Designing a nanobody against a NinX family phage protein

The target is a NinX family phage protein from Enterobacterales, possibly a single domain of it. Its site includes a glycine-rich loop flanked by short strands, an acidic loop, exposed arginines and a small, largely nonpolar patch.

Target sequence: MSKISNLVGNRLDWAVAIAIGEKNPQISFGGGVCVVSHGHTQHRFLPSEEWSHGGPLIERFKVDFSSNHENGYEARCDDGQATGWQSGPTPLIAICRAVVAAKLGETVEMSDGFRDAQEEAKP

Starting nanobody: QVQLVESGGGLVQPGGSLRLSCAASGFTISSRYMSWVRQAPGEGFEWVSSITRGGFTDDGDSAKGRFTTSRDDAKNTLYLQMSNLQPEDTGVYYCATYDYDHPDDSPDSWGQGTQVTVSS

Predicted starting complex, target first:
């Protein structure tokens, strides 16, 4: 079990893919990046690193976003649930954690899901 | 052209330490997602750790608490500091990189690897 407050990089990206309804996102060979499939093509999915990937989550999940006085960022999904603010060292990390928290809860079973995705990425 | 060269492997006793280096050329390591991957004999590849373009590191379960990934942008070099090594850490260690702008689900480049052997 991993707390979403500790997720960064490929594990956070994978958790976002699961949270937004990707059926079987994969970690690319070498554990580098999350890969999602649309039809016959695969795409690298880096919502915690790339604004073009993570920015659309704001509108889709009605993400509330705020900076704070302590050099951090906070985000929360406006999903009608009692979800708390999630923090992150960058706007995209905070936004990604908020989406994951709203859809999967504040802990994620990373070893099971992450391991399965890695096994499918390996030939 | 992109090239990665791993070094620093060797034979150590259980509990020992090693620092692996990955010298990169043909690109700036801070512009790409970088990872350390290992392969034990007869096994598949196992993710060890990675570093984001923003400098945030993440570790696989087997490395957590024992290995530290860092980079030196001035030397264009990625490092893996390994401590408290155990026989199950034996394998060939590779560094790998991914270019976000190229659609491929494999690493864009990885080196030939460096052997780490942990044996009493």
């Amino acid at each position: 079990m991993s707390k979403i407050s500790n997720l960064v990089g490929n594990r956070l990206d994978w958790a976002v893919a699961i949270a937004i309804g990707e059926k079987n996102p994969q970690i690319s060979f070498g554990g580098g990046v999350c890969v999602v499939s649309h039809g016959h093509t695969q795409h690298r999915f880096l919502p915690s690193e790339e604004w073009s990937h993570g920015g659309p989550l704001i509108e889709r999940f009605k993400v509330d976003f705020s900076s704070n006085h302590e050099n951090g960022y906070e985000a929360r999904c406006d999903d009608g649930q009692a979800t708390g603010w999630q923090s992150g060292p960058t706007p995209l990390i905070a936004i990604c954690r908020a989406v994951v928290a709203a859809k999967l809860g504040e802990t994620v079973e990373m070893s099971d899901g992450f391991r399965d995705a890695q096994e499918e990425a390996k030939p | 052209q992109v090239q990665l060269v791993e070094s620093g492997g060797g034979l150590v006793q259980p509990g020992g330490s090693l620092r692996l280096s990955c010298a990169a050329s043909g690109f700036t390591i801070s512009s790409r997602y970088m990872s350390w991957v290992r392969q034990a004999p007869g096994e598949g590849f196992e993710w060890v750790s990675s570093i984001t373009r923003g400098g945030f590191t993440d570790d696989g379960d087997s490395a957590k608490g024992r290995f530290t990934t860092s980079r030196d942008d001035a030397k264009n070099t990625l490092y893996l500091q390994m401590s408290n090594l155990q026989p199950e850490d034996t394998g060939v260690y590779y560094c790998a990189t991914y270019d976000y702008d190229h659609p491929d689900d494999s690493p864009d480049s990885w080196g030939q690897g460096t052997q780490v052997t942990v044996s009493s």

Residues are numbered sequentially along each chain, without an antibody numbering scheme. Every structure and outcome here comes from computation, and none from measurement.

In the starting model, the binder's CDR1 lies against target N10, G32 and V33. CDR2 reaches target R11, E49, E50 and the patch around P89, while CDR3 meets target F29 and R44. Each trial alters the running best, initially this design, and is compared with it.

1. What happens when CDR3 changes from P to R at position 107? Computed binding goes up, and R107 joins the running best. The binder's proline lay against target F29, whereas the arginine makes no lasting contact. The pose shifts: binder Y33 gains a hydrogen bond to target D13 and binder S35 gains one to the G32 backbone, while binder D61 loses its salt bridge with R11. The benefit may be indirect, since removing proline frees the loop's backbone.

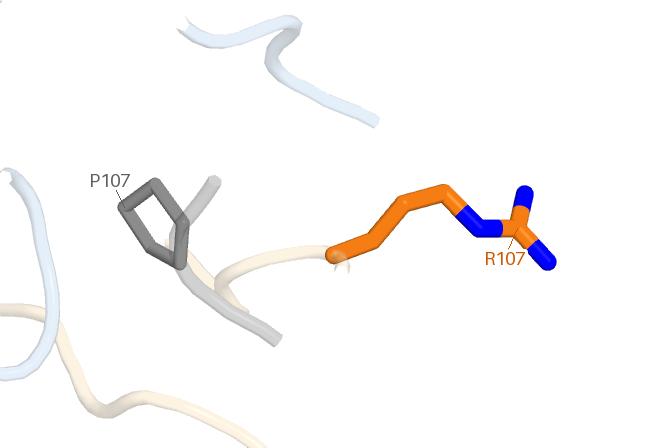
P to R at position 107, with the old binder laid onto the new pose, the old side chain gray and the new one orange; target residues, blue in the close-ups, are too distant to appear here. In every panel, a dashed line is a polar contact in that particular model; the description keeps to bonds found in a majority of the models.

2. How does the design fare with D to W at position 58, in CDR2? It scores far below the running best, and the substitution is dropped. Binder D58 formed a salt bridge with target R11, and with tryptophan the model cannot place the nanobody reliably. Losing the charge and adding a bulky ring could both contribute.

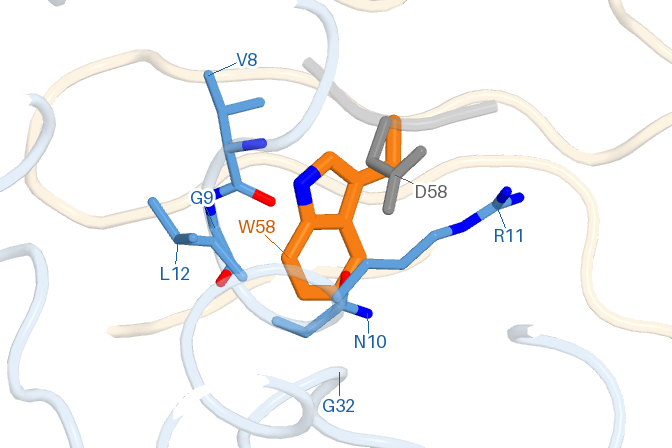
D to W at position 58, laid onto the earlier pose, near target V8, G9, N10 and R11.

3. What about S to A at position 35, in CDR1? This is predicted to weaken binding greatly, so serine stays. Binder S35 made hydrogen bonds to the backbone of target G30, G31 and G32, and the alanine variant has no dependable binding mode. A glycine-rich loop offers mainly backbone to grip, which probably makes the small hydroxyl valuable.

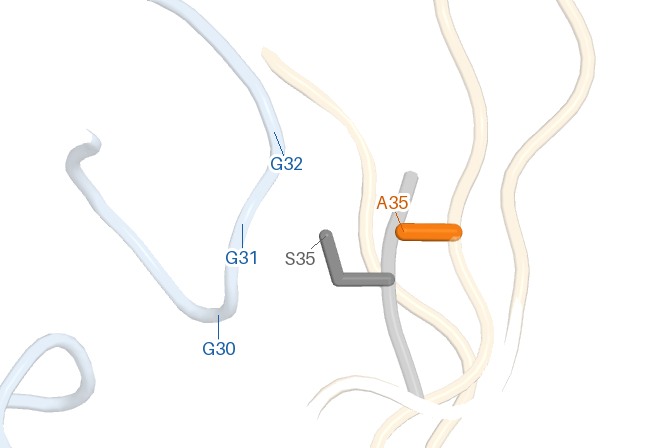
S to A at position 35, beside target G30, G31 and G32.

4. What follows from F to E at position 56, in CDR2, with T to S at position 97, in CDR3? The pair comes out behind in the prediction and is discarded. Binder F56 rested on target V8, P89, T90 and I93, while T97 only grazed G30 and G31. The variant's placement is uncertain. A charge on that largely nonpolar patch is a plausible cause, but the two effects cannot be separated.

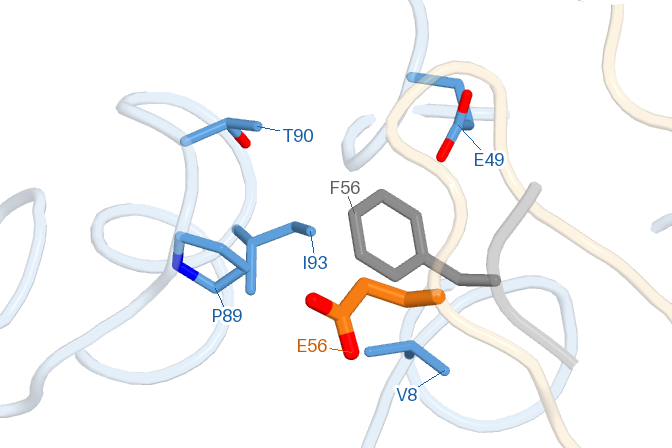
F to E at position 56, near target V8, P89, T90 and I93.

5. How does D to Y at position 58 compare? Computed binding goes down, and aspartate remains. The tyrosine touches target V8 and G9 and forms a hydrogen bond with E49, but gives up the salt bridge to R11. Binder D61 picks up R11, while binder Y33 loses its bond to D13. Together with the tryptophan result, this suggests that a ring is a poor exchange for the acid here.

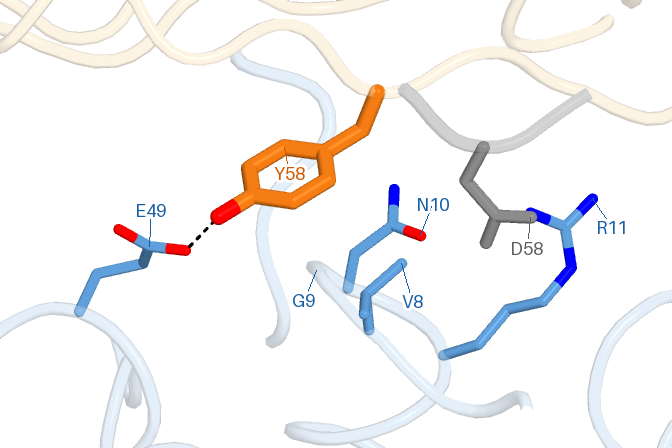
D to Y at position 58, near target V8, G9, R11 and E49.

6. What does Y to D at position 98, in CDR3, do? It is predicted to stabilize the complex and is carried forward. Binder Y98 lay across target S28, G31, V33 and V35. The aspartate touches G32 and forms a salt bridge with R44. That charge pairing appears to outweigh both the lost ring contacts and the loss of binder S35's bonds to G31 and G32.

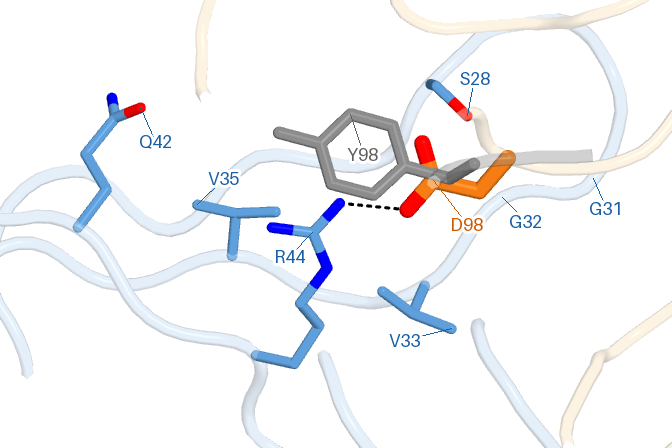
Y to D at position 98, among target S28, G32, V33, V35 and R44.

7. What comes of Y to T at position 33, in CDR1, plus Y to Q at position 100, in CDR3? Computed binding falls sharply, and neither is kept. Binder Y33 touched target G9, N10, V33, L46 and E49 and bonded to D13, while Y100 leaned on V33 and R44. With both rings gone, no convincing pose emerges. The trial cannot tell which loss matters more.

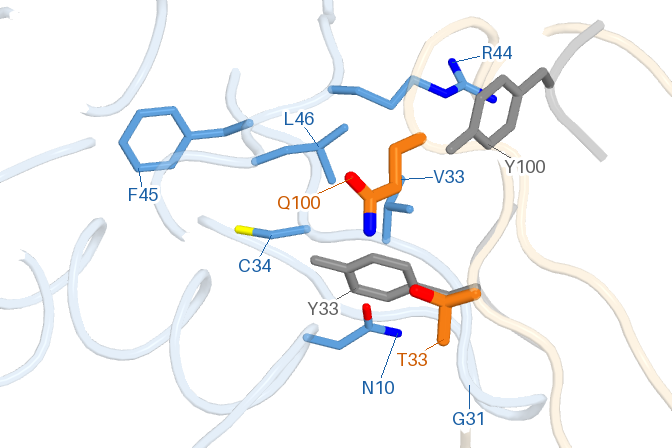
Y to T at position 33 and Y to Q at position 100, laid onto the earlier pose, near target N10, V33, R44 and L46.

8. And Y to A at position 33, together with S to I at position 106, in CDR3? This variant scores above the running best and replaces it. Binder A33 touches only target G32, giving up the tyrosine's broad contacts. Where S106 had no persistent partner, the isoleucine lies against target V35, Q42, H43 and R44. Binder D98 also gains a backbone bond to G31, though T52 loses its bond to E49. The new nonpolar contact may pay for the missing ring, but neither substitution is tested alone.

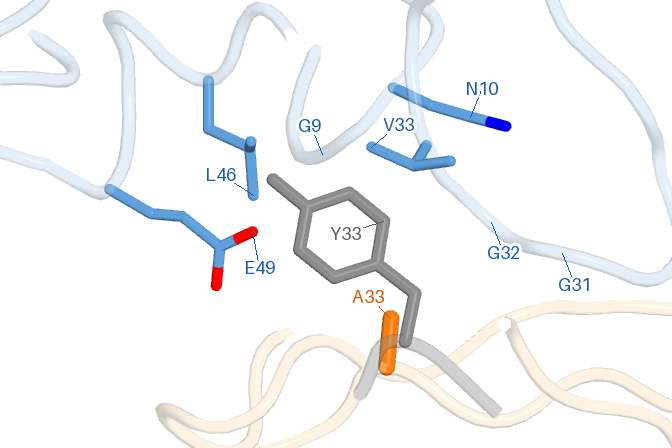
Y to A at position 33, near target N10, G32, V33, L46 and E49.

9. What is the effect of T to F at position 57, in CDR2, and P to A at position 103, in CDR3? They are predicted to weaken binding and are left behind. Before and after, binder position 57 only brushes target V8, and position 103 only brushes R44. Binder D98 loses its backbone bond to G31, which hints at altered loop shape, but the contacts explain little.

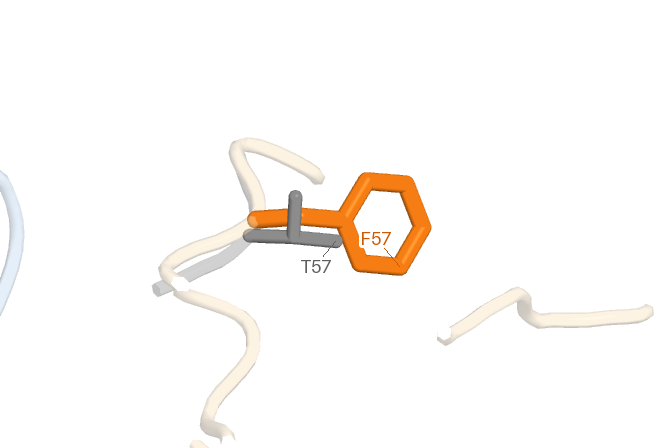
T to F at position 57, with no target residue near enough to draw.

10. Where do D to N at position 58 and T to S at position 97 lead? The design comes out far behind in the prediction, and both are dropped. Binder D58 touched target V8 and paired with R11, and T97 made a backbone bond to G30. The variant cannot be positioned with confidence. Asparagine keeps aspartate's size without its charge, so the result fits a need for the acid, though serine at 97 may share the blame.

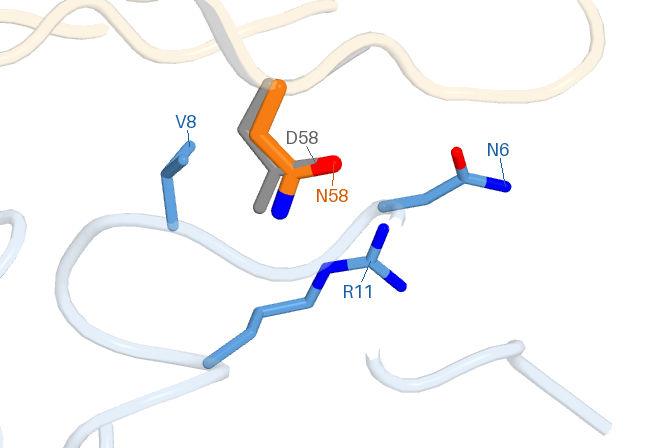
D to N at position 58, laid onto the earlier pose, near target N6, V8 and R11.

11. What happens with I to E at position 106 and D to W at position 108, both in CDR3? They are predicted to destabilize the complex severely, so the running best stands. Binder I106 covered target V35 and its neighbors, and D108 made hydrogen bonds to S28 and the G31 backbone. No trustworthy pose remains. Either a charge against valine or a large ring crowding the glycine-rich loop could be responsible.

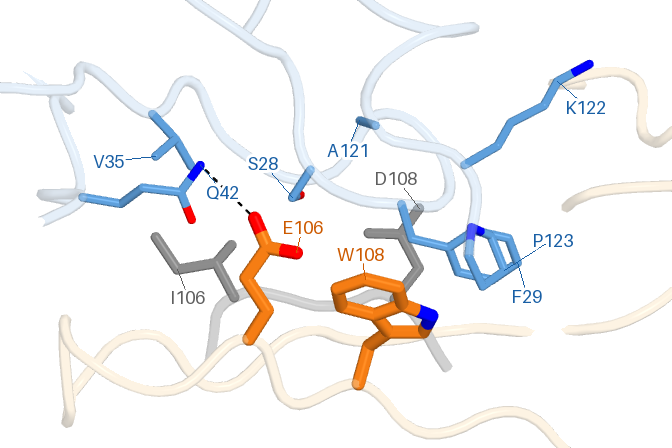
I to E at position 106 and D to W at position 108, near target S28, F29, V35 and Q42.

12. How about G to H at position 54, in CDR2, with D to E at position 98? The pair scores below the running best and is not retained. Binder position 54 stays at the fringe of target E49. E98 keeps the salt bridge to R44 but loses the backbone bond to G31, and binder I106 loses touch with Q42 and H43. The longer acid may displace CDR3, although an effect of the histidine cannot be excluded.

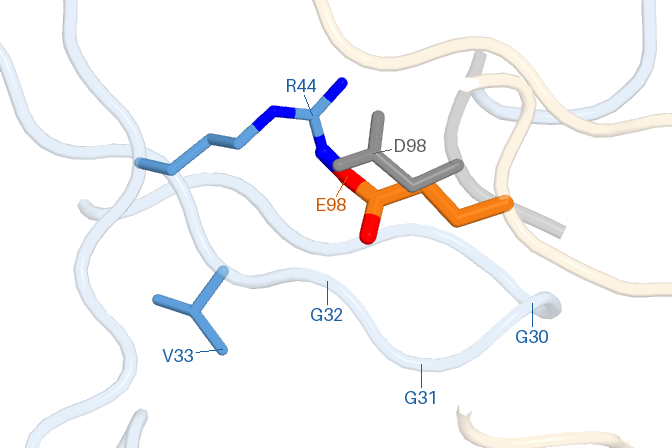
D to E at position 98, near target G31, G32, V33 and R44.

13. What results from R to K at position 53 and D to T at position 59, both in CDR2? Computed binding drops steeply, and both are discarded. Binder R53 formed salt bridges with target E49 and E50 and bonded to the E49 backbone, whereas lysine holds only E50. Position 59 has marginal contact with R11 either way, and binder D98 loses its hold on G31. Arginine's broad, forked tip probably spans the acids better, though this trial does not isolate it.

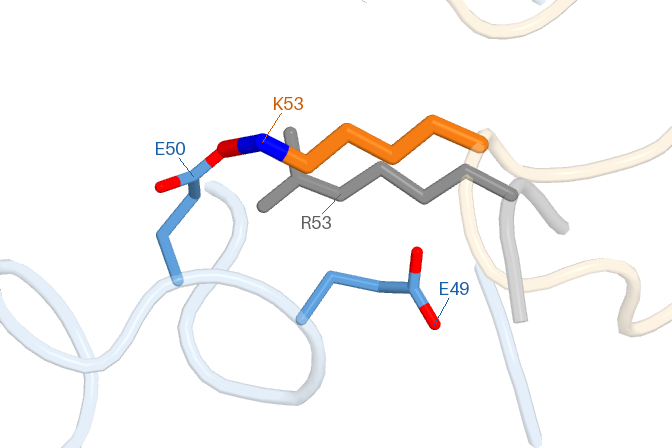
R to K at position 53, beside target E49 and E50.

14. What does T to K at position 52, in CDR2, bring? It comes out far behind in the prediction, and threonine stays. Binder T52 sat against target V8 and E49, and the lysine variant finds no well-defined pose. A positive charge might seem to suit E49, but there is probably too little room for so long a side chain.

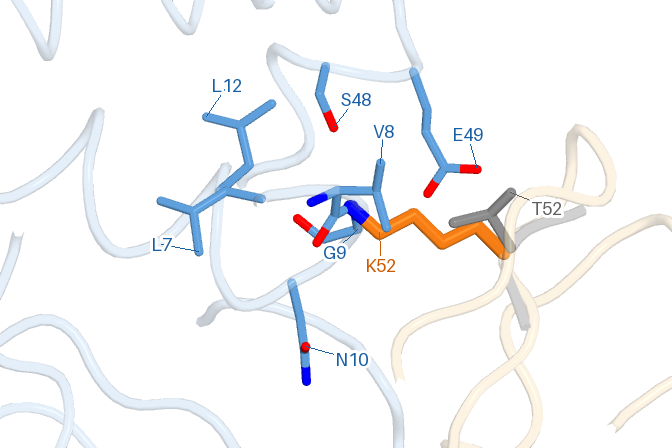
T to K at position 52, laid onto the earlier pose, near target V8, G9, S48 and E49.

15. How do A to R at position 33 and I to L at position 106 fare? They are predicted to strengthen binding, and both enter the running best. Where alanine touched only target G32, binder R33 forms salt bridges with D13 and E49, bonds to S48 and the G32 backbone, and lies along G9 and L46. L106 retains only the V35 contact. Binder F45 gains a backbone bond to target K122, while D98 loses its own to G31. The arginine's network is the likelier source of the gain, but the substitutions arrive together.

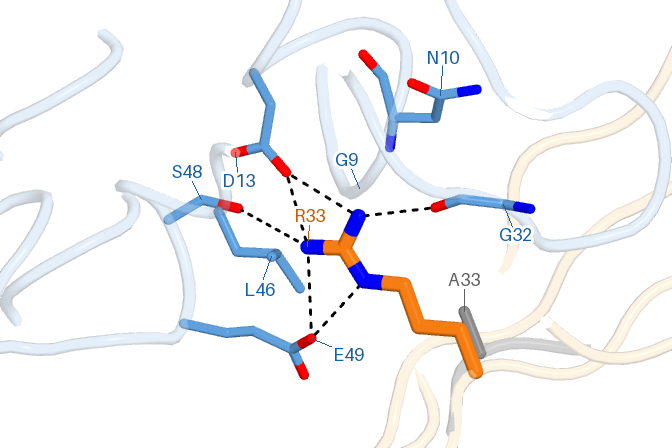
A to R at position 33, among target D13, G32, L46, S48 and E49.

16. What does Y to W at position 100 do? Computed binding goes down, so tyrosine is kept. Both rings rest on target R44. With tryptophan, binder L106 and D108 gain contacts with target C34 and F29, but R33 loses its bond to G32 and D98 leaves V33. The larger ring seems to disturb its neighbors without finding a new partner.

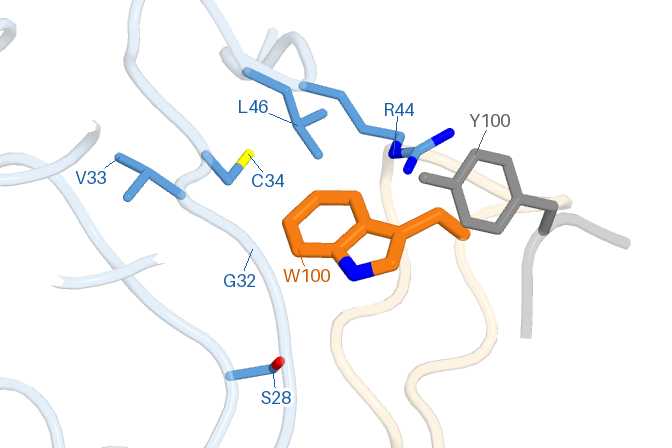
Y to W at position 100, near target G32, V33, R44 and L46.

The best design overall is the one from trial 15, and it scores far above the start, with a confidently predicted interface. It carries Y to R at position 33, Y to D at position 98, S to L at position 106 and P to R at position 107.

Final nanobody: QVQLVESGGGLVQPGGSLRLSCAASGFTISSRRMSWVRQAPGEGFEWVSSITRGGFTDDGDSAKGRFTTSRDDAKNTLYLQMSNLQPEDTGVYYCATDDYDHPDDLRDSWGQGTQVTVSS

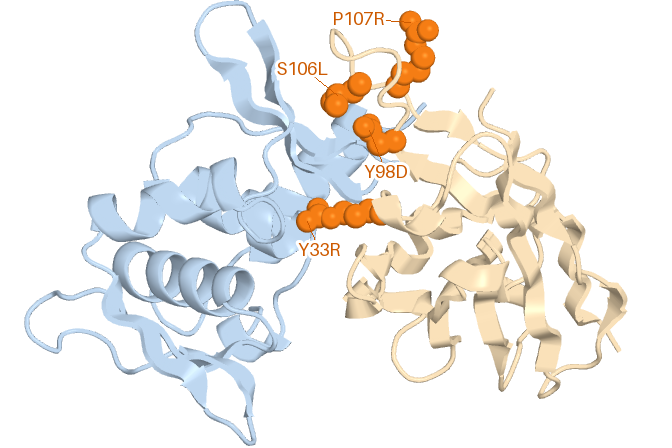
The final complex, with the target pale blue, the binder pale orange and the side chains that differ from the start as orange spheres.

The predictions favor a binder that matches this target's charges with side chains of the right reach. Arginine at binder position 33 meets target D13 and E49, and arginine at 53 spans E49 and E50. Aspartates at 58 and 98 pair with target R11 and R44. Along the glycine-rich loop, the models favor small polar groups, with serine at 35 and aspartate at 108 bonding to the target's backbone.

Nonpolar contacts complete the modelled interface. Binder F56 covers the patch around target P89, leucine or isoleucine at 106 meets V35, Y100 rests on R44, and framework V37, F45, W47 and W110 surround F29. Arginine is preferred to proline at 107, apparently for indirect reasons.

The clearest things to avoid, going by single substitutions, are rings at 58, losing the hydroxyl at 35, lysine at 52 and tryptophan at 100. Paired substitutions argue less firmly against acids at 56 or 106, bulk at 108, and seemingly conservative swaps at 53, 58, 97 and 98.